The starting design is a 117-residue nanobody (VHH) with no well-defined position on its target, a shikimate 5-dehydrogenase-like protein from Pseudomonadota.

Starting design: QVQLQESGGGLVQPGGSLRLSCAASGSTSNINTMGWYRQAPGKQRELVAAINTGGFTYYADSVKGRFTISRDNAKNTVYLQMNSLKPEDTAVYYCTARLRGRVPDYWGQGTQVTVSS

Target: MINKDTQLCMSLSGRPGNFGTMFHNYLYEKLGLNFIYKAFTTQDIEYAVKGVRALGIRGCAVSMPFKESCMPFLDEIHPSAQAIESVNTIVNDNGFLRAYNTDYIAIVKLIEKYRLDKMHG

Predicted starting complex, target first:
């Protein structure tokens, strides 16, 4: 059940679809993770990215048309993403926004880290 | 144009400490993030630590609790205090600076850190 401790991951795209939302929320449920995923669009990419930082949103997938326009508002861009001037994943590490361009979902990496932290707790 | 001058590398025994410094010069007013990457032989570069103008920091899991990044905005200088050094920390350490915008990051020449008995 969604509660006050549920973590949010999101995406930003010009035309949000349902596949990512359905896929990720199914995965979180199967893995027993207290996460939800919601796809978004925005009219203001600057404030959307600042919102990722401000609201403690753990992960944000990025698609057209925001893959380049989000870059000025990030703290670190992995060299491979910087070389092609395009990002598809933003990871929020306690207010530090780090981004890369990969087929691997940064949200999966965040979930793995979260599960390891709970196992050590 | 930004130039990065690294210093503080060297040879140290396991358990020892080093302090790396990186001074940025030139057109520094738009620097948002400064940080350190490292590359050991045969391995890919990895982000070790970074700090932005707001003071938010990032540390790789392998260095948390042992390394501390700090920044002197007046001098445009970033420091990496490396404590409890291990042989696995042996690498070339590169200073980086990211400006606001979509330009490529600036990289220093690298400084060797060697942790060996």

Every statement about binding rests on a predicted interface, so structures and outcomes alike are computed, not measured. Residues are numbered sequentially along each chain, without an antibody numbering scheme. Each mutant is made from, and compared with, the best design so far, called the template.

## Mutant 1: Arg98→Glu

This mutation reverses a charge in the binder's CDR3, where Arg98 has no contacts that can be reliably assigned. The mutant is expected to be a weaker binder, and the starting design remains the template. Its placement is also uncertain, so contacts cannot explain the difference.

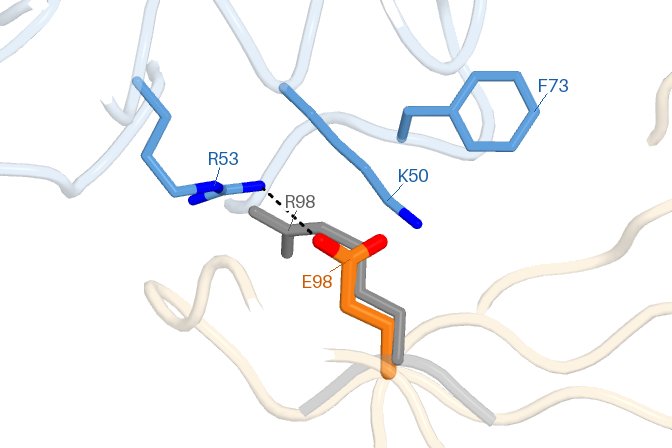
Arg98→Glu with the old binder laid onto the new pose, showing the old side chain in gray, the new in orange, and target Lys50, Arg53 and Phe73 in blue. These views use one predicted model apiece and draw its polar contacts as dashes; the text follows the consensus of the predictions, so the two can differ.

## Mutant 2: Asp105→Val

Asp105, another CDR3 residue without assignable partners, gives way to a small hydrophobic side chain. A far stronger binder is expected, and this mutant becomes the template. The nanobody now adopts a defined pose, although Val105 only grazes target Gln82. So slight a contact hardly explains the gain; removing the charge or adding a β-branched residue may instead favor a suitable loop shape.

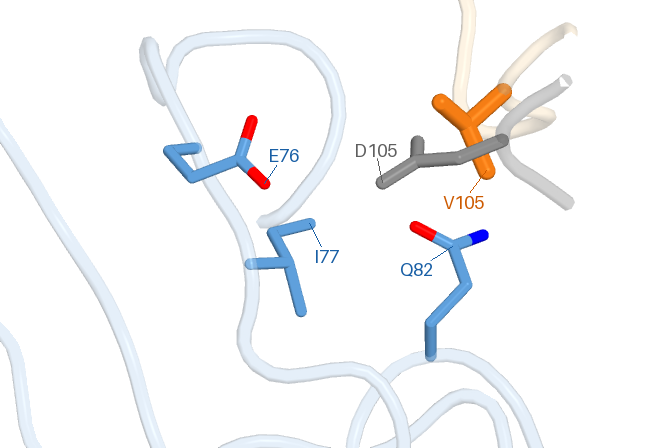
Asp105→Val, with target Glu76, Ile77 and Gln82.

## Mutant 3: Val103→Ile

In CDR3, Val103 rests against target Met71 and Pro72, and its backbone hydrogen-bonds to Gln82. With isoleucine, predicted binding is about the same, so the template keeps valine. Ile103 preserves these contacts and also reaches target Glu85, but an extra methyl group beside an acidic residue probably offers little.

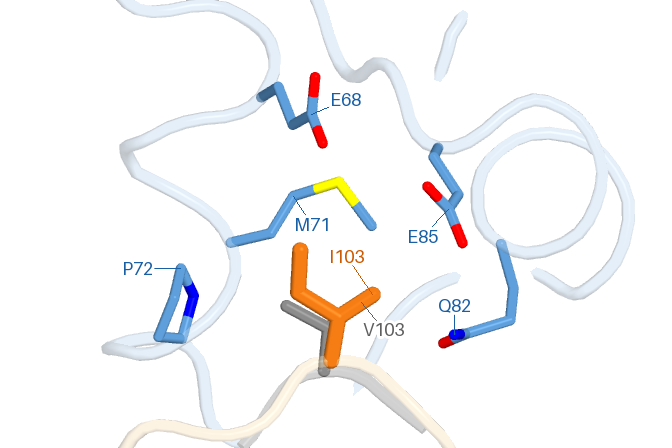
Val103→Ile, with target Glu68, Met71, Pro72, Gln82 and Glu85.

## Mutant 4: Gly101→Arg

Gly101 in CDR3 forms a backbone-to-backbone hydrogen bond with target Pro72. The arginine mutant is expected to be a stronger binder and is carried forward. Arg101 keeps that bond, lies against target Phe73 and forms a salt bridge with Glu46. These additions plausibly outweigh repulsion from the target's nearby Lys50.

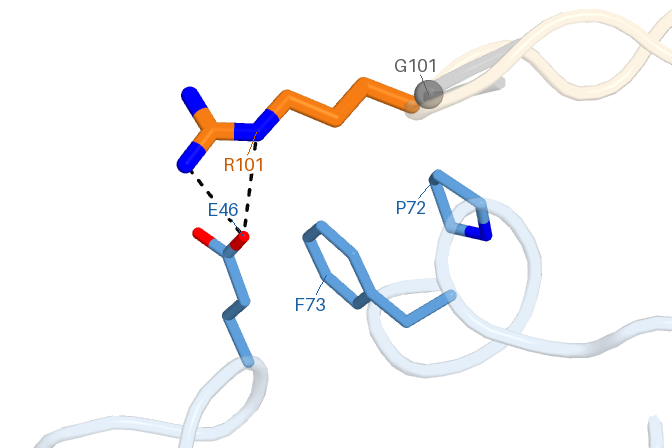
Gly101→Arg, with target Glu46, Pro72 and Phe73.

## Mutant 5: Phe56→Leu

The ring of Phe56 in CDR2 covers target Asn94, Gly95 and Phe96, where a loop enters a strand. Leucine is expected to give a much weaker binder and is not kept. The nanobody loses its defined pose, suggesting that a smaller, branched side chain cannot replace a flat aromatic face on this surface.

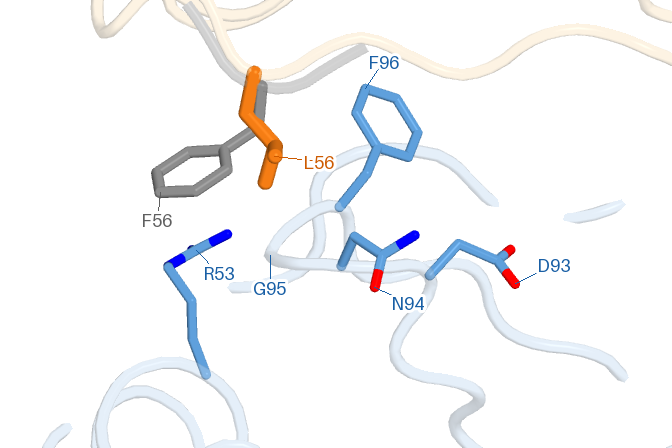
Phe56→Leu laid onto the template's pose, with target Arg53, Asp93, Asn94, Gly95 and Phe96.

## Mutant 6: Tyr58→Leu and Arg102→Glu

Tyr58 in CDR2 sits against target Phe96 and Arg98, while Arg102 in CDR3 only brushes target Pro72. Together, the mutations yield what is expected to be a stronger binder, and both enter the template.

Leu58 retains the tyrosine's partners and adds target Asp93, whereas Glu102 makes only marginal contact with target Met71 and Pro72. In the binder's framework, Tyr37 gains a hydrogen bond to target Arg98, and Leu47 shifts from target Glu76 to that same arginine. The binder's own Arg98 loses its packing and salt bridge with Glu76. A better fit around the target's arginine may explain the gain, but neither mutation is tested alone.

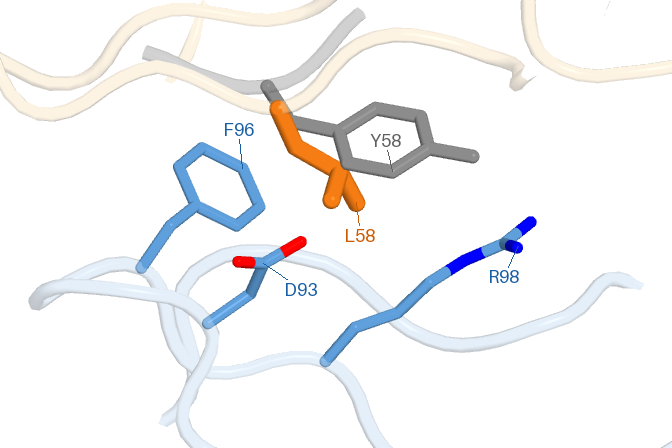
Tyr58→Leu, with target Asp93, Phe96 and Arg98.

## Mutant 7: Arg98→Ser and Arg101→Phe

Binder Arg98 now lies against target Ile77 and hydrogen-bonds to Gln82, while Arg101 engages target Glu46, Pro72 and Phe73. The double mutant is expected to be a far weaker binder, so both arginines stay. No reliable pose remains. Serine probably lacks the reach of arginine, and phenylalanine cannot form a salt bridge, but their effects cannot be separated.

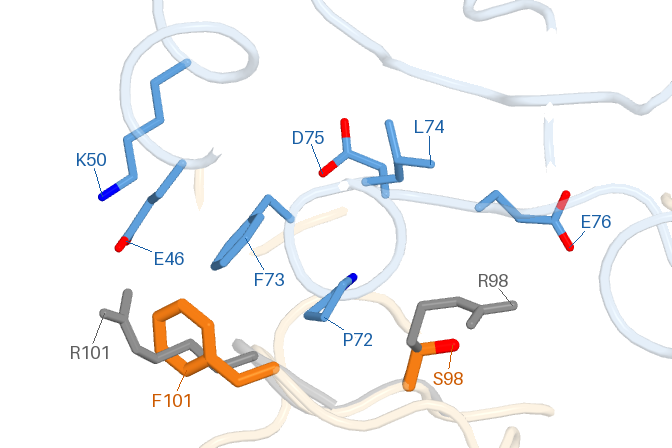
Arg98→Ser and Arg101→Phe laid onto the template's pose, with target Glu46, Lys50 and Pro72 through Glu76.

## Mutant 8: Asn32→Gln and Leu58→Asn

Asn32 in CDR1 hydrogen-bonds to target Asp75, and Leu58 nestles among target Asp93, Phe96 and Arg98. The prediction is for a much weaker binder, and the template is unchanged.

Gln32 keeps the Asp75 bond and adds others to the backbone of target Phe73 and Leu74. Asn58 hydrogen-bonds to Asp93 and still touches Phe96, but leaves target Arg98. Binder Tyr37 also loses its bond to that arginine, and Val105 its packing against target Gln82, although Arg101 is no longer close to target Lys50. The new hydrogen bonds may fail to repay the lost packing and the cost of stripping water from polar groups. Either mutation could be responsible.

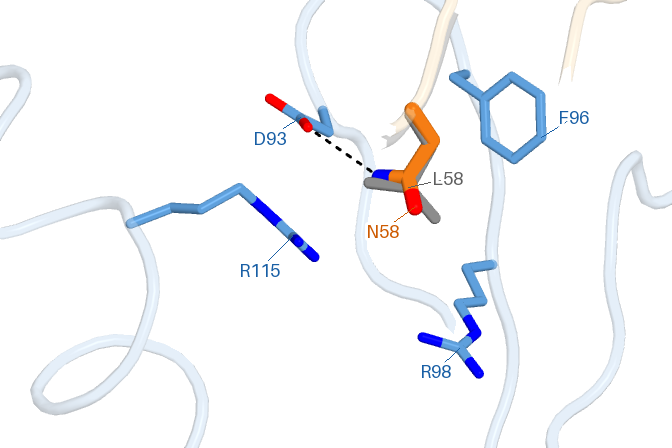
Leu58→Asn, with target Asp93, Phe96, Arg98 and Arg115.

## Mutant 9: Asn52→Asp

Asn52 in CDR2 lies against target Asp75 and hydrogen-bonds to it. With aspartate here, the nanobody is expected to be a far weaker binder, and the mutation is dropped. The mutant cannot be placed with confidence. Because the two side chains are nearly identical in shape, the likely cause is the exchange of a hydrogen-bond donor for a negative charge facing Asp75.

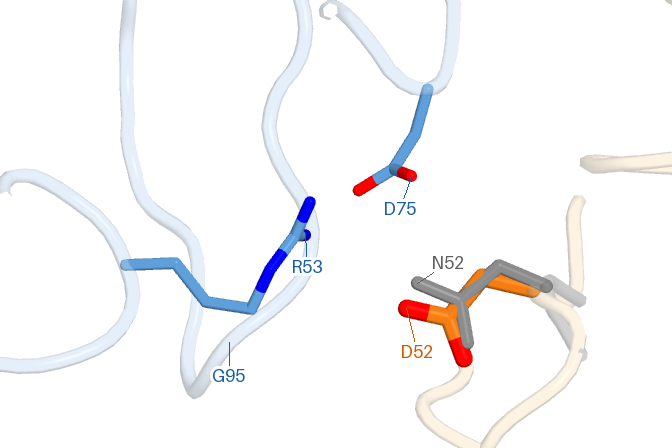
Asn52→Asp laid onto the template's pose, with target Arg53, Asp75 and Gly95.

## Mutant 10: Thr57→Ile

Thr57 in CDR2 makes glancing contact with target Asp93 and Phe96. The isoleucine mutant is expected to bind about as well as the template, which retains threonine. Ile57 skims the same two residues, so its added hydrophobic surface probably goes unused.

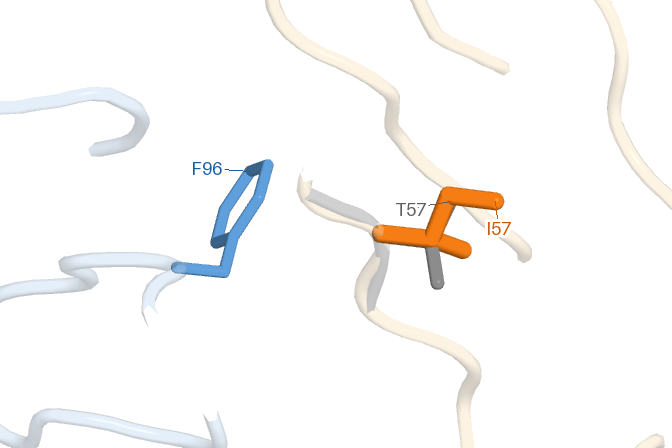
Thr57→Ile, with target Phe96.

## Mutant 11: Ala50→Ile and Arg98→Lys

Ala50 in CDR2 abuts target Phe96, and binder Arg98 contacts target Ile77 and Gln82. A much weaker binder is expected from this pair, and neither mutation is kept. The pose becomes uncertain. Isoleucine may crowd Phe96, or lysine, despite keeping the charge, may miss the geometry of arginine's flat guanidinium group.

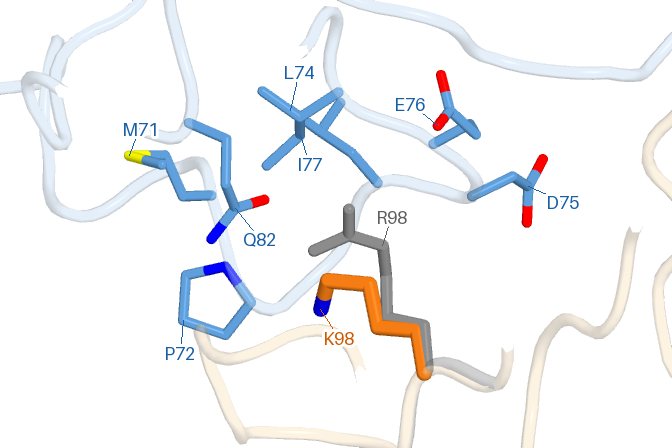
Arg98→Lys laid onto the template's pose, with target Met71, Pro72, Leu74 through Ile77, and Gln82.

## Mutant 12: Val103→Leu

Leucine replaces the CDR3 valine that touches target Met71 and Pro72 and bonds through its backbone to Gln82. This mutant is expected to be a weaker binder and is set aside. Leu103 makes the same contacts, so they do not explain the decline, although binder Lys64 now approaches the like-charged target Lys113. Since isoleucine is tolerated here, β-branching may help to shape the loop.

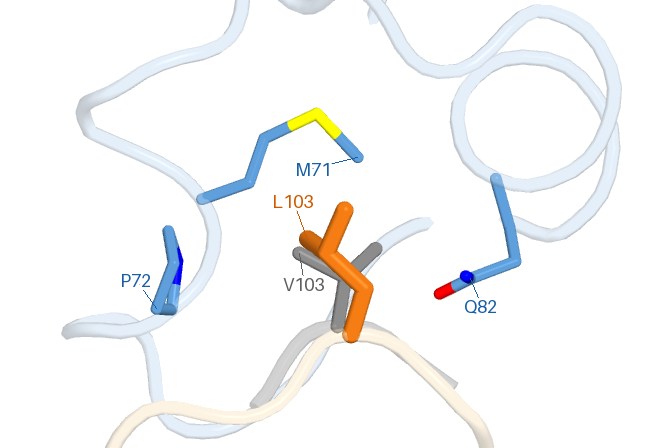
Val103→Leu, with target Met71, Pro72 and Gln82.

## Mutant 13: Leu58→Asp and Glu102→Tyr

Binder Leu58 fits against target Asp93, Phe96 and Arg98, while Glu102 lies at the fringe of target Met71 and Pro72. Changing both is expected to make a far weaker binder, and the template stands. No dependable pose emerges. Aspartate would remove hydrophobic packing and put a negative charge beside Asp93, which could account for the loss, but Tyr102 may also contribute.

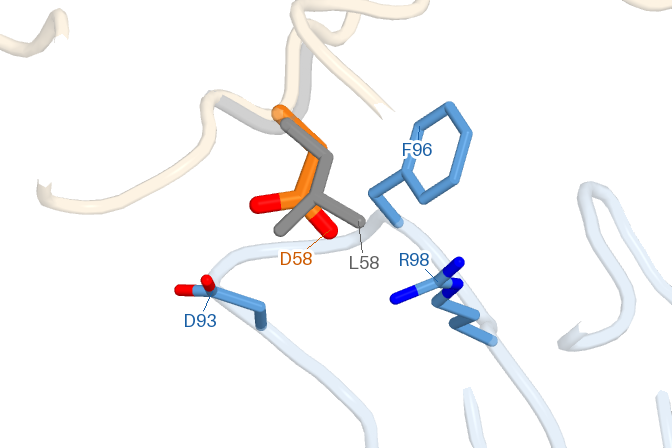
Leu58→Asp laid onto the template's pose, with target Asp93, Phe96 and Arg98.

## Mutant 14: Arg98→His and Arg101→Gln

These mutations replace the CDR3 arginines whose partners include target Ile77 and Gln82 for position 98, and Glu46 and Phe73 for position 101. The result is expected to be a much weaker binder and is discarded. It has no settled position on the target. Both new residues can hydrogen-bond but are shorter and largely uncharged, suggesting that polarity alone is insufficient at one or both sites.

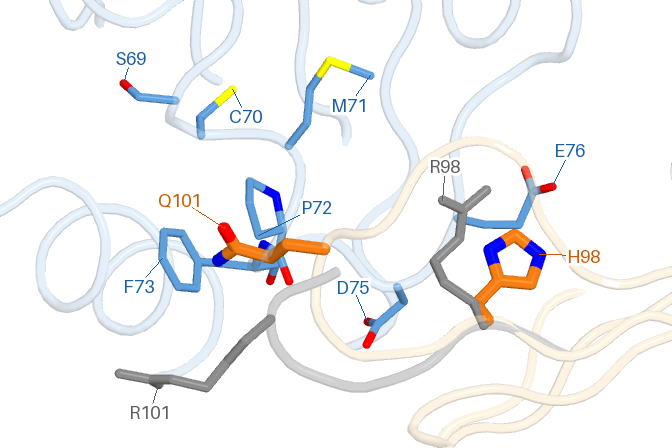
Arg98→His and Arg101→Gln laid onto the template's pose, with target Ser69 through Phe73, Asp75 and Glu76.

## Mutant 15: Asn52→Trp

An indole ring takes the place of the CDR2 amide that hydrogen-bonds to target Asp75. The expectation is a far weaker binder, so Asn52 stays. The defined pose disappears, probably because tryptophan is too bulky to fit and preserve that bond. Avoiding a negative charge here thus seems not to be enough.

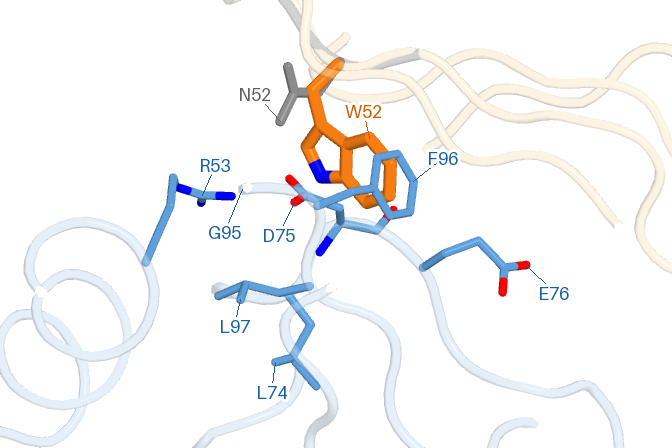
Asn52→Trp laid onto the template's pose, with target Arg53, Leu74 through Glu76, and Gly95 through Leu97.

## Mutant 16: Asn52→Ser and Arg101→Gly

Binder Asn52 and Arg101 each engage a target carboxylate, Asp75 and Glu46 respectively. Shortening the first and returning the second to glycine is expected to give a much weaker binder, and neither change is adopted. The mutant's placement is unreliable. Losing the salt bridge probably carries a cost, but an earlier template holds its pose with Gly101, so serine may also be too short to engage Asp75 well.

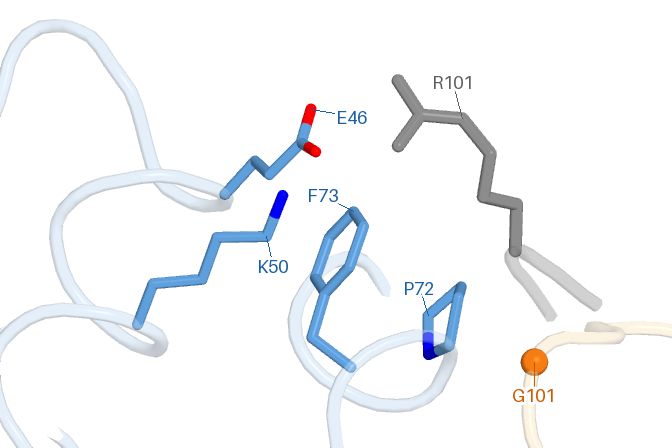
Arg101→Gly, with target Glu46, Lys50, Pro72 and Phe73.

## Final design

The best design overall is mutant 6, which carries Tyr58→Leu, Gly101→Arg, Arg102→Glu and Asp105→Val. It is expected to be a far stronger binder than the starting design, and its interface is modelled with moderate confidence.

Final sequence: QVQLQESGGGLVQPGGSLRLSCAASGSTSNINTMGWYRQAPGKQRELVAAINTGGFTLYADSVKGRFTISRDNAKNTVYLQMNSLKPEDTAVYYCTARLRREVPVYWGQGTQVTVSS

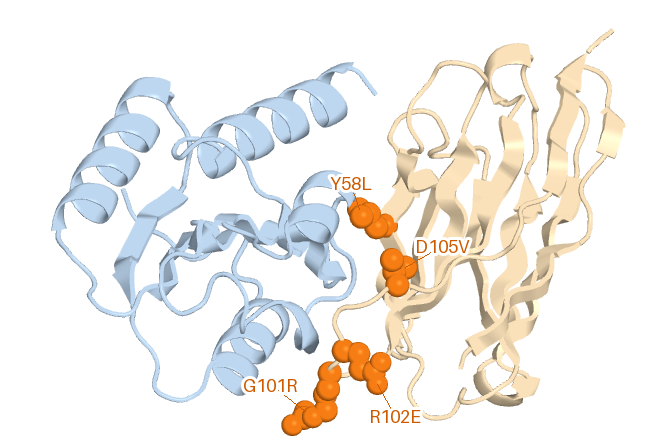
The final complex, with the target in pale blue, the binder in pale orange and side chains that differ from the start as orange spheres.

## What the predictions favor

Around target Phe96, the predictions favor hydrophobic packing from CDR2: an aromatic ring at binder position 56 and, on the evidence of paired mutations only, leucine at 58 and a small residue at 50. Framework Tyr37 and Leu47 extend this patch to target Arg98. Target Asp75 is met by compact, neutral hydrogen-bond donors, the binder's Asn32, Thr33 and Asn52.

In CDR3, the favored residues are arginine at 101 to pair with target Glu46, valine or isoleucine at 103 against target Met71 and Pro72, and valine over aspartate at 105. Arginine at binder position 98, facing target Ile77 and Gln82, also appears worth keeping, although most of its replacements come with a second mutation.

Predicted binding suffers with an acidic or bulky residue at binder position 52, leucine at 56 or 103, glutamate at 98, and probably a small polar residue at 58. Extra contacts are not enough in themselves: the models favor additions that match the target's local chemistry and leave these anchors in place.